The target is a gammaproteobacterial protein containing a prolyl 4-hydroxylase alpha subunit Fe(2+) 2OG dioxygenase domain. The binder is a 125-residue nanobody.

Target sequence, possibly a single domain: MALNVKTRILFYSKRLSIYLVRYPEGHKVVPHVDMVSEGRLYKLNCVLVKPKTGGEFTCEKNVFNLFGRVILFRPDLYQHRVSKIERGNRWLLSFALTQN

Starting nanobody: QVQLQESGGGTVQPGGSLKLSCSAAPEYTSRLLQTGWFRQAPGQEREFVAGINRFGRIKYYADSVKGRFTISRDNAMNAVYLQMNSVKAEDTAVYYCAASELIEGFIEKEDVNYWGQGTQVTVSS

This is the structural model for those sequences.
């Protein structure tokens, strides 16, 4: 019945990670900051598939946000969340870059 | 299928320290994208305590343990640790190692793909 979040790592190195995530119906991401032990974290999120309803990304501050489809932000600095997916799935391609 | 092994539980005095360990067999590490700890006191629901992503850079803490507990990982040992300092009576619970395919964000119970068997931590005078 309920499906779990699925993540596939497409590329991983010391500074760059690229992964594909499927968020199922019913899932939400509670407000949080991605605490890093050192350096800075940048994330470029590309929403490949938006759910029919719900699943809206909100962040305190973005570098840019193209209609909720391509979002560049500092997840280590600014609280962000995703509202509950009421209908459909959310597919996300994420590029995470860590910088000293 | 995935076997998580906890250790380090026991009895500790208030204000004391305890270190919990969680490990998995090497063949399962590619599916454990965030590993962390939940705890359950009698009559309560399991609650998130702390988590660390597979790459060791991103850590999450429940508000109730921030500043007192530290999560870390040792890639060579394929192990995740919870250092519990300044423990309080309300920290008494069974502590469960938990692993999820959710690489980032706080893990809800429903996000957990694999649970350990649990290890008892008792804070008493």

The target's site spans strands carrying Thr7, Ile9, Tyr12 and Tyr19, and loops that include Val5 and the stretch from His27 to Glu38.

Every structure and outcome here is a computed prediction, with no laboratory measurement behind it. Each round makes swaps in the reference, the best nanobody so far.

## Round 1

Q: What do Arg57→His and Ile58→Leu do in CDR2?

A: They are predicted to be deleterious. His57 still touches target Thr98 but lacks arginine's hydrogen bond to the target's Glu38 backbone. Leu58 keeps target Leu41 and loses Asp34. Both losses plausibly loosen CDR2's hold.

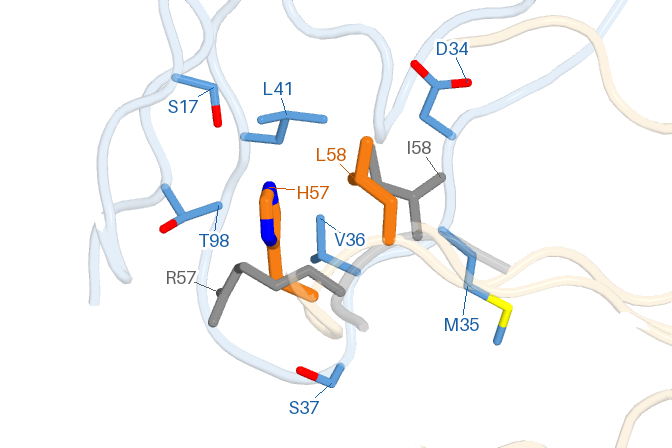
Arg57→His and Ile58→Leu near target Asp34, Leu41 and Thr98, with old side chains gray, new ones orange and target residues blue. Here and below, any dashes link polar atoms that lie close in one sampled model; the text goes by what most predictions agree on, which may be fewer bonds.

## Round 2

Q: How do Tyr60→Gln, Ile103→Ala and Phe106→Ile fare?

A: The set is computed to be unfavorable. Gln60 and Ile106 keep their predecessors' partners, but small Ala103 no longer reaches target Tyr19, and binder Glu104 loses its hydrogen bond there. Uncovering that tyrosine may be the cost.

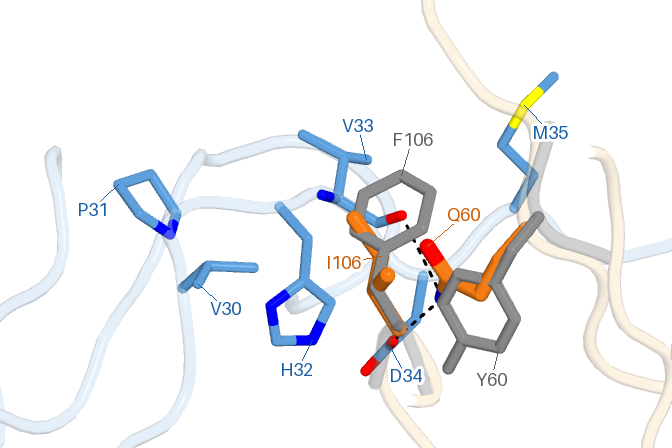
Tyr60→Gln and Phe106→Ile beside target Val30, His32 and Asp34.

## Round 3

Q: What about Leu33→Lys in CDR1 with Asn113→Asp in CDR3?

A: They are predicted to destabilize the complex. Position 33 moves from target Thr7 to Ile9, setting a charged residue against a hydrophobic one. Asp113 gains a hydrogen bond to the target's Ala2 backbone, but binder Glu104 loses its bond to target Tyr19.

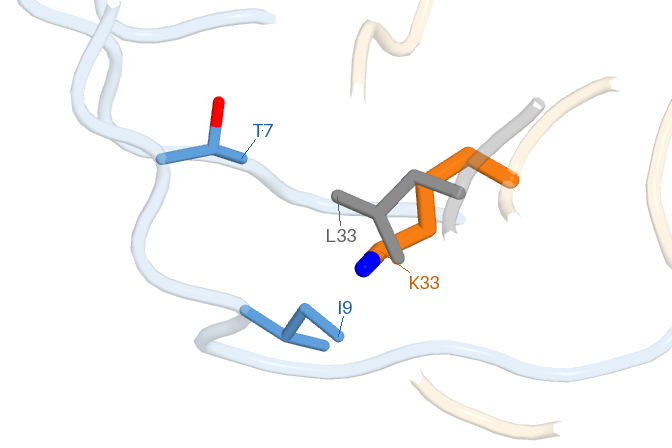
Leu33→Lys beside target Thr7 and Ile9.

## Round 4

Q: What follows from Arg57→Phe, Glu104→Met and Glu110→Gln?

A: The trio is predicted to be strongly deleterious, and no reliable pose emerges. The new side chains cannot reproduce Arg57's hydrogen bond to target Glu38 or Glu104's salt bridge with target Lys43, though neither loss is tested alone.

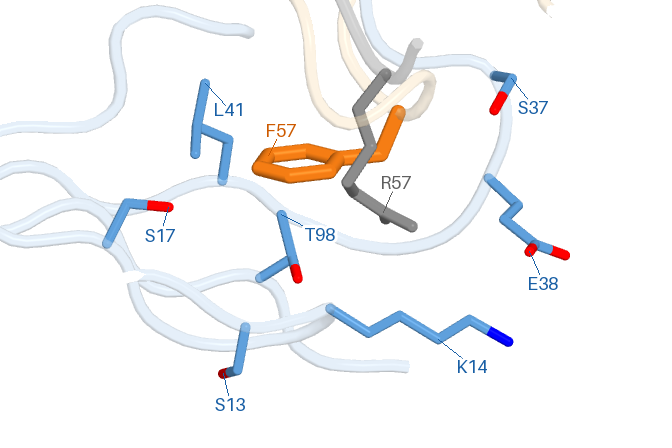
Arg57→Phe with target Ser37, Glu38 and Thr98.

## Round 5

Q: And Arg57→Tyr, Tyr60→Asp and Glu104→Gly?

A: These are computed to be highly unfavorable, leaving the binder's placement uncertain. Besides removing the same two charged side chains, they would put an acid beside target Asp34, where repulsion is plausible.

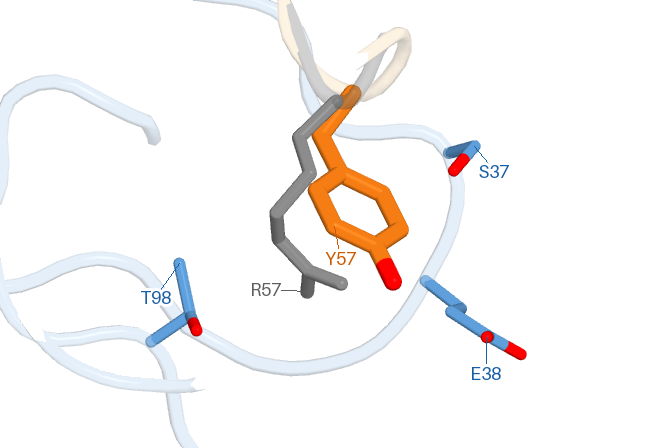
Arg57→Tyr laid onto the earlier design's pose, near target Ser37, Glu38 and Thr98.

## Round 6

Q: What happens with Lys59→Thr in CDR2 and Phe106→Leu in CDR3?

A: The pair is predicted to be beneficial and enters the reference. Thr59 keeps the main-chain hydrogen bond with target Met35, Leu106 still rests on target Val30 and His32, and binder Tyr60 gains contact with that histidine. Beta-branched threonine may suit the extended backbone that such pairing needs.

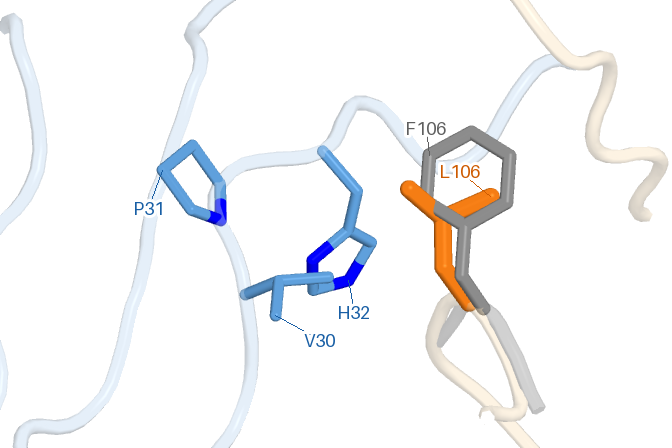
Phe106→Leu beside target Val30, Pro31 and His32.

## Round 7

Q: How do Leu33→Ile, Thr59→Asp and Leu102→Asp compare?

A: They are predicted to destabilize the complex severely, with no dependable pose. Leu102 lies against target Val5 in the reference, and burying a carboxylate there would probably be costly. Aspartate is also a poor strand former for position 59.

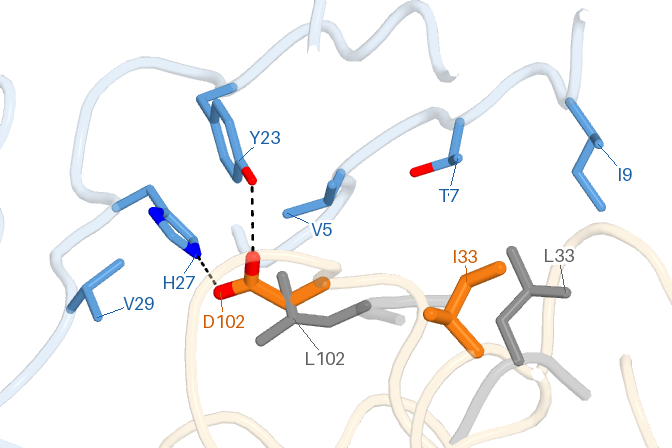
Leu102→Asp and Leu33→Ile with target Val5, Thr7 and Ile9.

## Round 8

Q: What do Phe55→Ile, Val112→Trp and Asn113→Arg bring?

A: The result is computed to be very unfavorable, and the pose is unresolved. Phe55's ring covers target Ile9, Tyr12 and Tyr19, which branched isoleucine may fit poorly. The other swaps add bulk where the reference only grazes target Ala2.

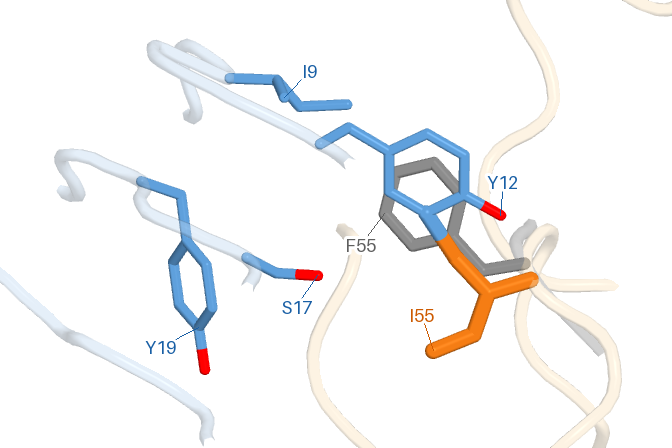
Phe55→Ile with target Ile9, Tyr12 and Tyr19.

## Round 9

Q: What is the effect of Leu102→Phe and Leu106→Pro in CDR3?

A: It is predicted to be neutral, so the reference stands. Phe102 extends beyond target Val5 to Tyr23, His27 and Val29, while Pro106 keeps leucine's partners. Losses elsewhere, including binder Glu108's salt bridge with target Lys28, may offset the added packing.

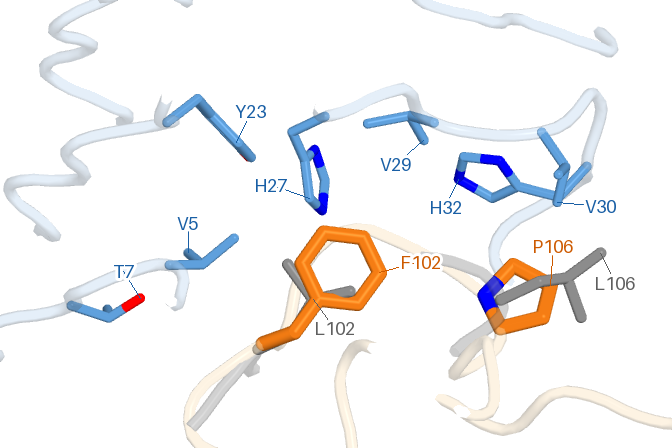
Leu102→Phe and Leu106→Pro among target Val5, Tyr23, Val30 and His32.

## Round 10

Q: How does CDR3 take Gly105→Asp and Glu110→Tyr?

A: The swaps are predicted to be deleterious. Asp105 sits near the like charge of target Asp34, and Tyr110 trades a main-chain bond with target Leu3 for contact with Lys28. The binder shifts, breaking its Thr59 pairing with target Met35 and its Ile58 packing.

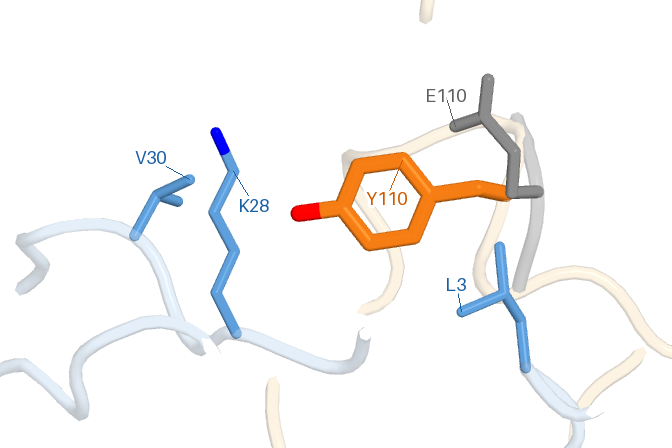
Glu110→Tyr near target Leu3, Lys28 and Val30.

## Round 11

Q: What comes of Tyr60→Phe and Glu104→Asp?

A: Together they are predicted to be neutral and are not kept. Asp104 preserves the bonds to target Tyr19 and Lys43. Phe60 stays against target His32 and Asp34 without tyrosine's hydrogen bond, suggesting the hydroxyl is dispensable here.

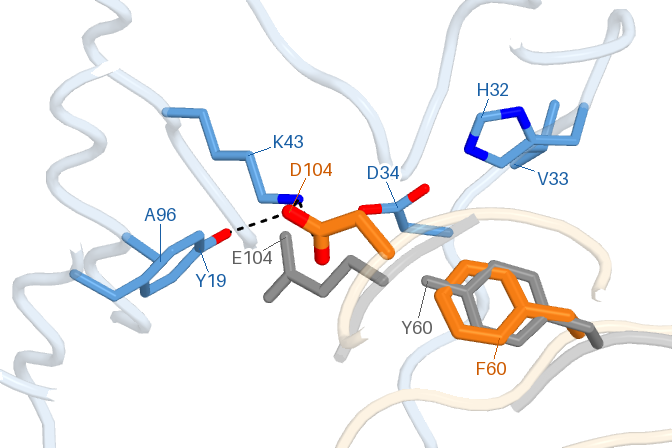
Glu104→Asp and Tyr60→Phe with target Tyr19, His32, Asp34 and Lys43.

## Round 12

Q: What about Phe55→Met with Leu102→Ser?

A: This pair is predicted to be neutral, leaving the reference unchanged. Met55 keeps target Tyr12 and reaches Lys14, while Ser102 hydrogen-bonds to target Val5 and Thr7. These gains may balance the bonds that binder Glu101 loses to target Lys6 and Thr7.

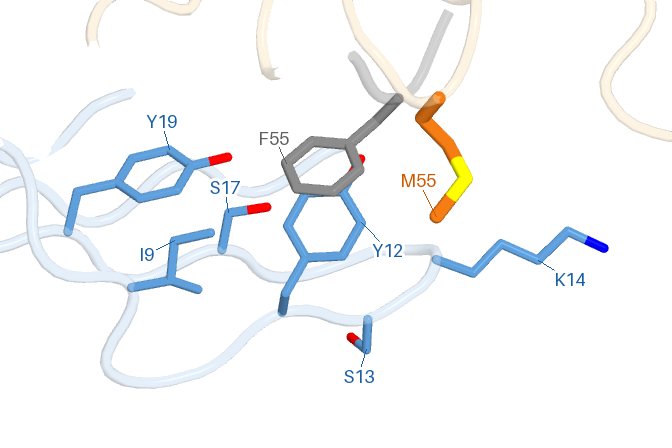
Phe55→Met near target Ile9, Tyr12 and Lys14.

## Round 13

Q: What do Gly105→Pro, Ile107→Phe and Glu108→Phe do in CDR3?

A: They are predicted to stabilize the complex, and all are carried forward. In a shifted pose, Pro105 meets target His32, Phe108 meets target Val30, and Phe107 covers both from a previously unengaged position. Nonpolar packing on this loop seems to outweigh the lost salt bridge with target Lys28.

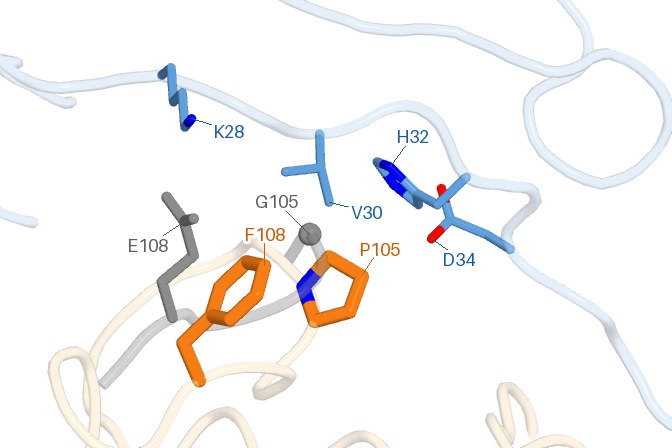
Glu108→Phe and Gly105→Pro beside target Lys28, Val30 and His32.

## Round 14

Q: How do Ile103→Val, Glu104→Arg and Phe108→Ser fare?

A: They are computed to be strongly unfavorable, with no trustworthy pose. Smaller side chains at 103 and 108 could weaken packing on target Tyr19, Val21 and Val30. Arginine may also fit badly where Glu104 now lies, against target Tyr23 and Val29.

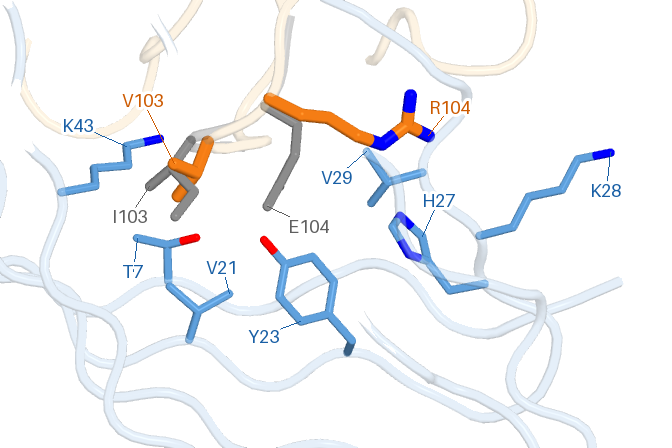
Ile103→Val and Glu104→Arg with target Val21, Tyr23 and Val29.

## Round 15

Q: What results from Leu33→Asn, Tyr60→Gln and Glu104→Ile?

A: The combination is predicted to be beneficial and becomes the reference. Ile104 nestles against target Val5, Val21 and Tyr23, a patch that probably suits a hydrocarbon better than an acid. Gln60 keeps the hydrogen bond to target Asp34, Asn33 retains only target Tyr12, and binder Arg57 gains a salt bridge with target Glu38.

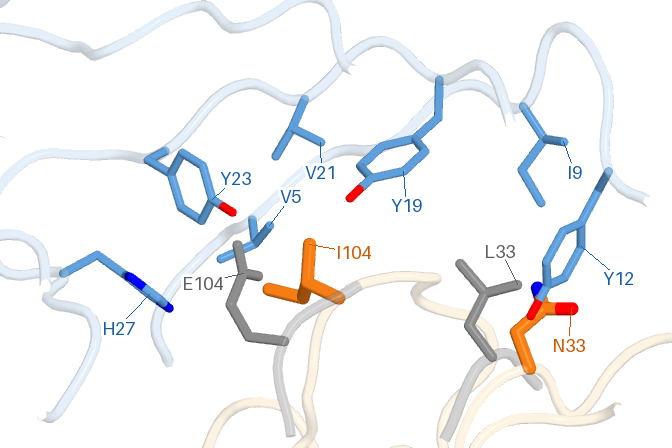
Glu104→Ile and Leu33→Asn among target Val5, Tyr12, Val21 and Tyr23.

## Round 16

Q: What happens with Phe55→Trp, Thr59→Arg and Ile103→Phe?

A: They are predicted to destabilize the complex. Both new rings keep their positions' partners. Arg59 retains the main-chain pairing with target Met35 but lacks threonine's side-chain bond to it, and binder Asn33 leaves target Tyr12. Either loss could contribute.

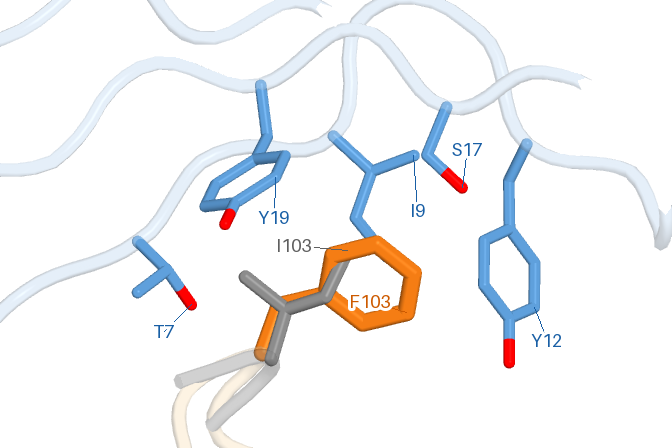
Ile103→Phe near target Thr7, Ile9, Tyr12 and Tyr19.

## Round 17

Q: And Phe55→Tyr, Thr59→Lys and Gln60→Tyr?

A: This set is computed to be unfavorable. Tyr55 sits much as phenylalanine does, but the side-chain hydrogen bonds to target Met35 and Asp34 disappear, as does binder Arg57's main-chain bond with target Ser37. The thinner network is a likely cause.

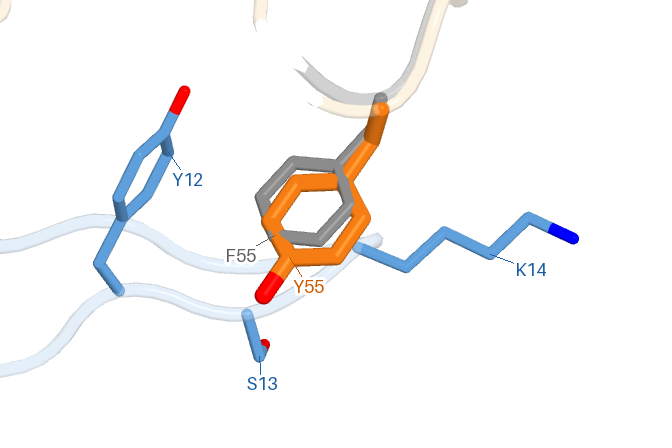
Phe55→Tyr beside target Tyr12, Ser13 and Lys14.

## Round 18

Q: How do Leu102→Ile, Ile103→Met and Asp111→Gln compare?

A: They are predicted to be strongly deleterious. Ile102 only brushes target Val5 and Thr7, Met103 loses that threonine, and Gln111 makes no lasting contact. Since 102 and 103 remain hydrophobic, side-chain shape seems to matter here.

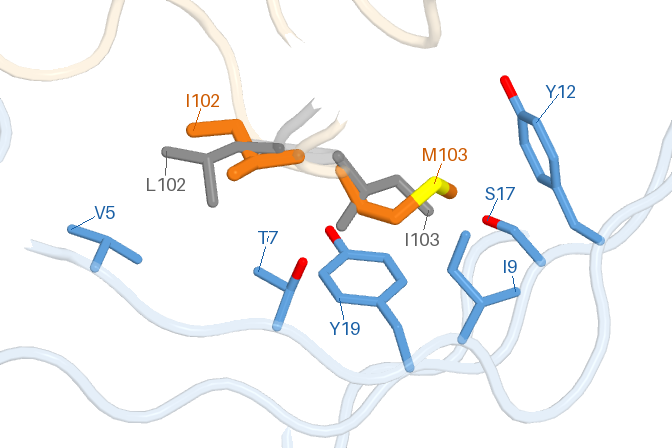
Ile103→Met and Leu102→Ile with target Val5, Thr7 and Tyr19.

## Round 19

Q: What do Ile58→Thr, Leu102→Met and Glu110→Leu do?

A: They are predicted to destabilize the complex greatly, and the binder cannot be placed with confidence. Disturbed packing of Ile58 on target Leu41, or of Leu102 on target Val5 and Thr7, is possible, but no reliable new contacts explain the result.

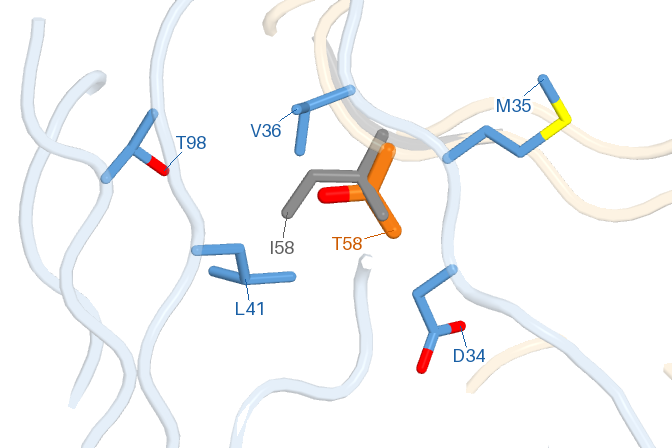
Ile58→Thr laid onto the earlier design's pose, near target Asp34 and Leu41.

## What the target wants

The best design comes from round 15 and is computed to be far more favorable than the start. It carries Leu33→Asn, Lys59→Thr, Tyr60→Gln, Glu104→Ile, Gly105→Pro, Phe106→Leu, Ile107→Phe and Glu108→Phe.

Final sequence: QVQLQESGGGTVQPGGSLKLSCSAAPEYTSRLNQTGWFRQAPGQEREFVAGINRFGRITQYADSVKGRFTISRDNAMNAVYLQMNSVKAEDTAVYYCAASELIIPLFFKEDVNYWGQGTQVTVSS

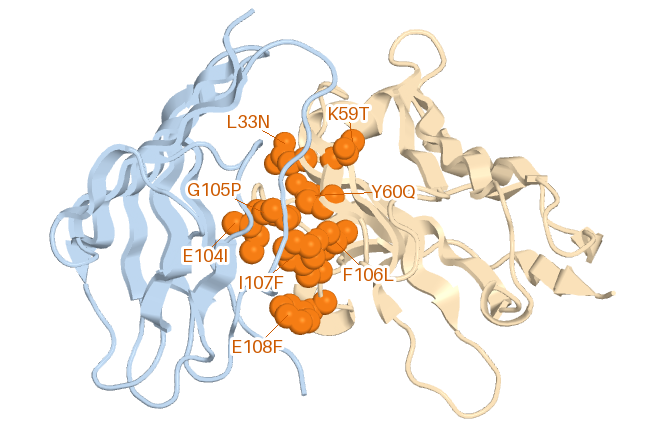
The whole final complex, target pale blue and binder pale orange, with side chains that differ from the start as orange spheres.

Because the swaps come in groups, preferences at single positions are inferences. The predictions favor a hydrophobic CDR3: Leu102, Ile103 and Ile104 cover the target surface formed by Val5, Thr7, Tyr19, Val21 and Tyr23, while aromatic rings at binder positions 107 and 108 lie on the target loop around Val30 and His32.

In CDR2, they favor hydrogen bonding along the target's Asp34 to Glu38 stretch, supplied by the binder's Arg57, Thr59 and Gln60. Nearby, binder Ile58 packs against target Leu41, and binder Phe55 against target Tyr12.

The predictions argue against adding acids near target Asp34 or Val5, and against long basic side chains at binder position 59. Every set that replaces binder Arg57, Ile58 or Ile103 is computed to be unfavorable, even where the replacement is chemically similar, so these three are best retained.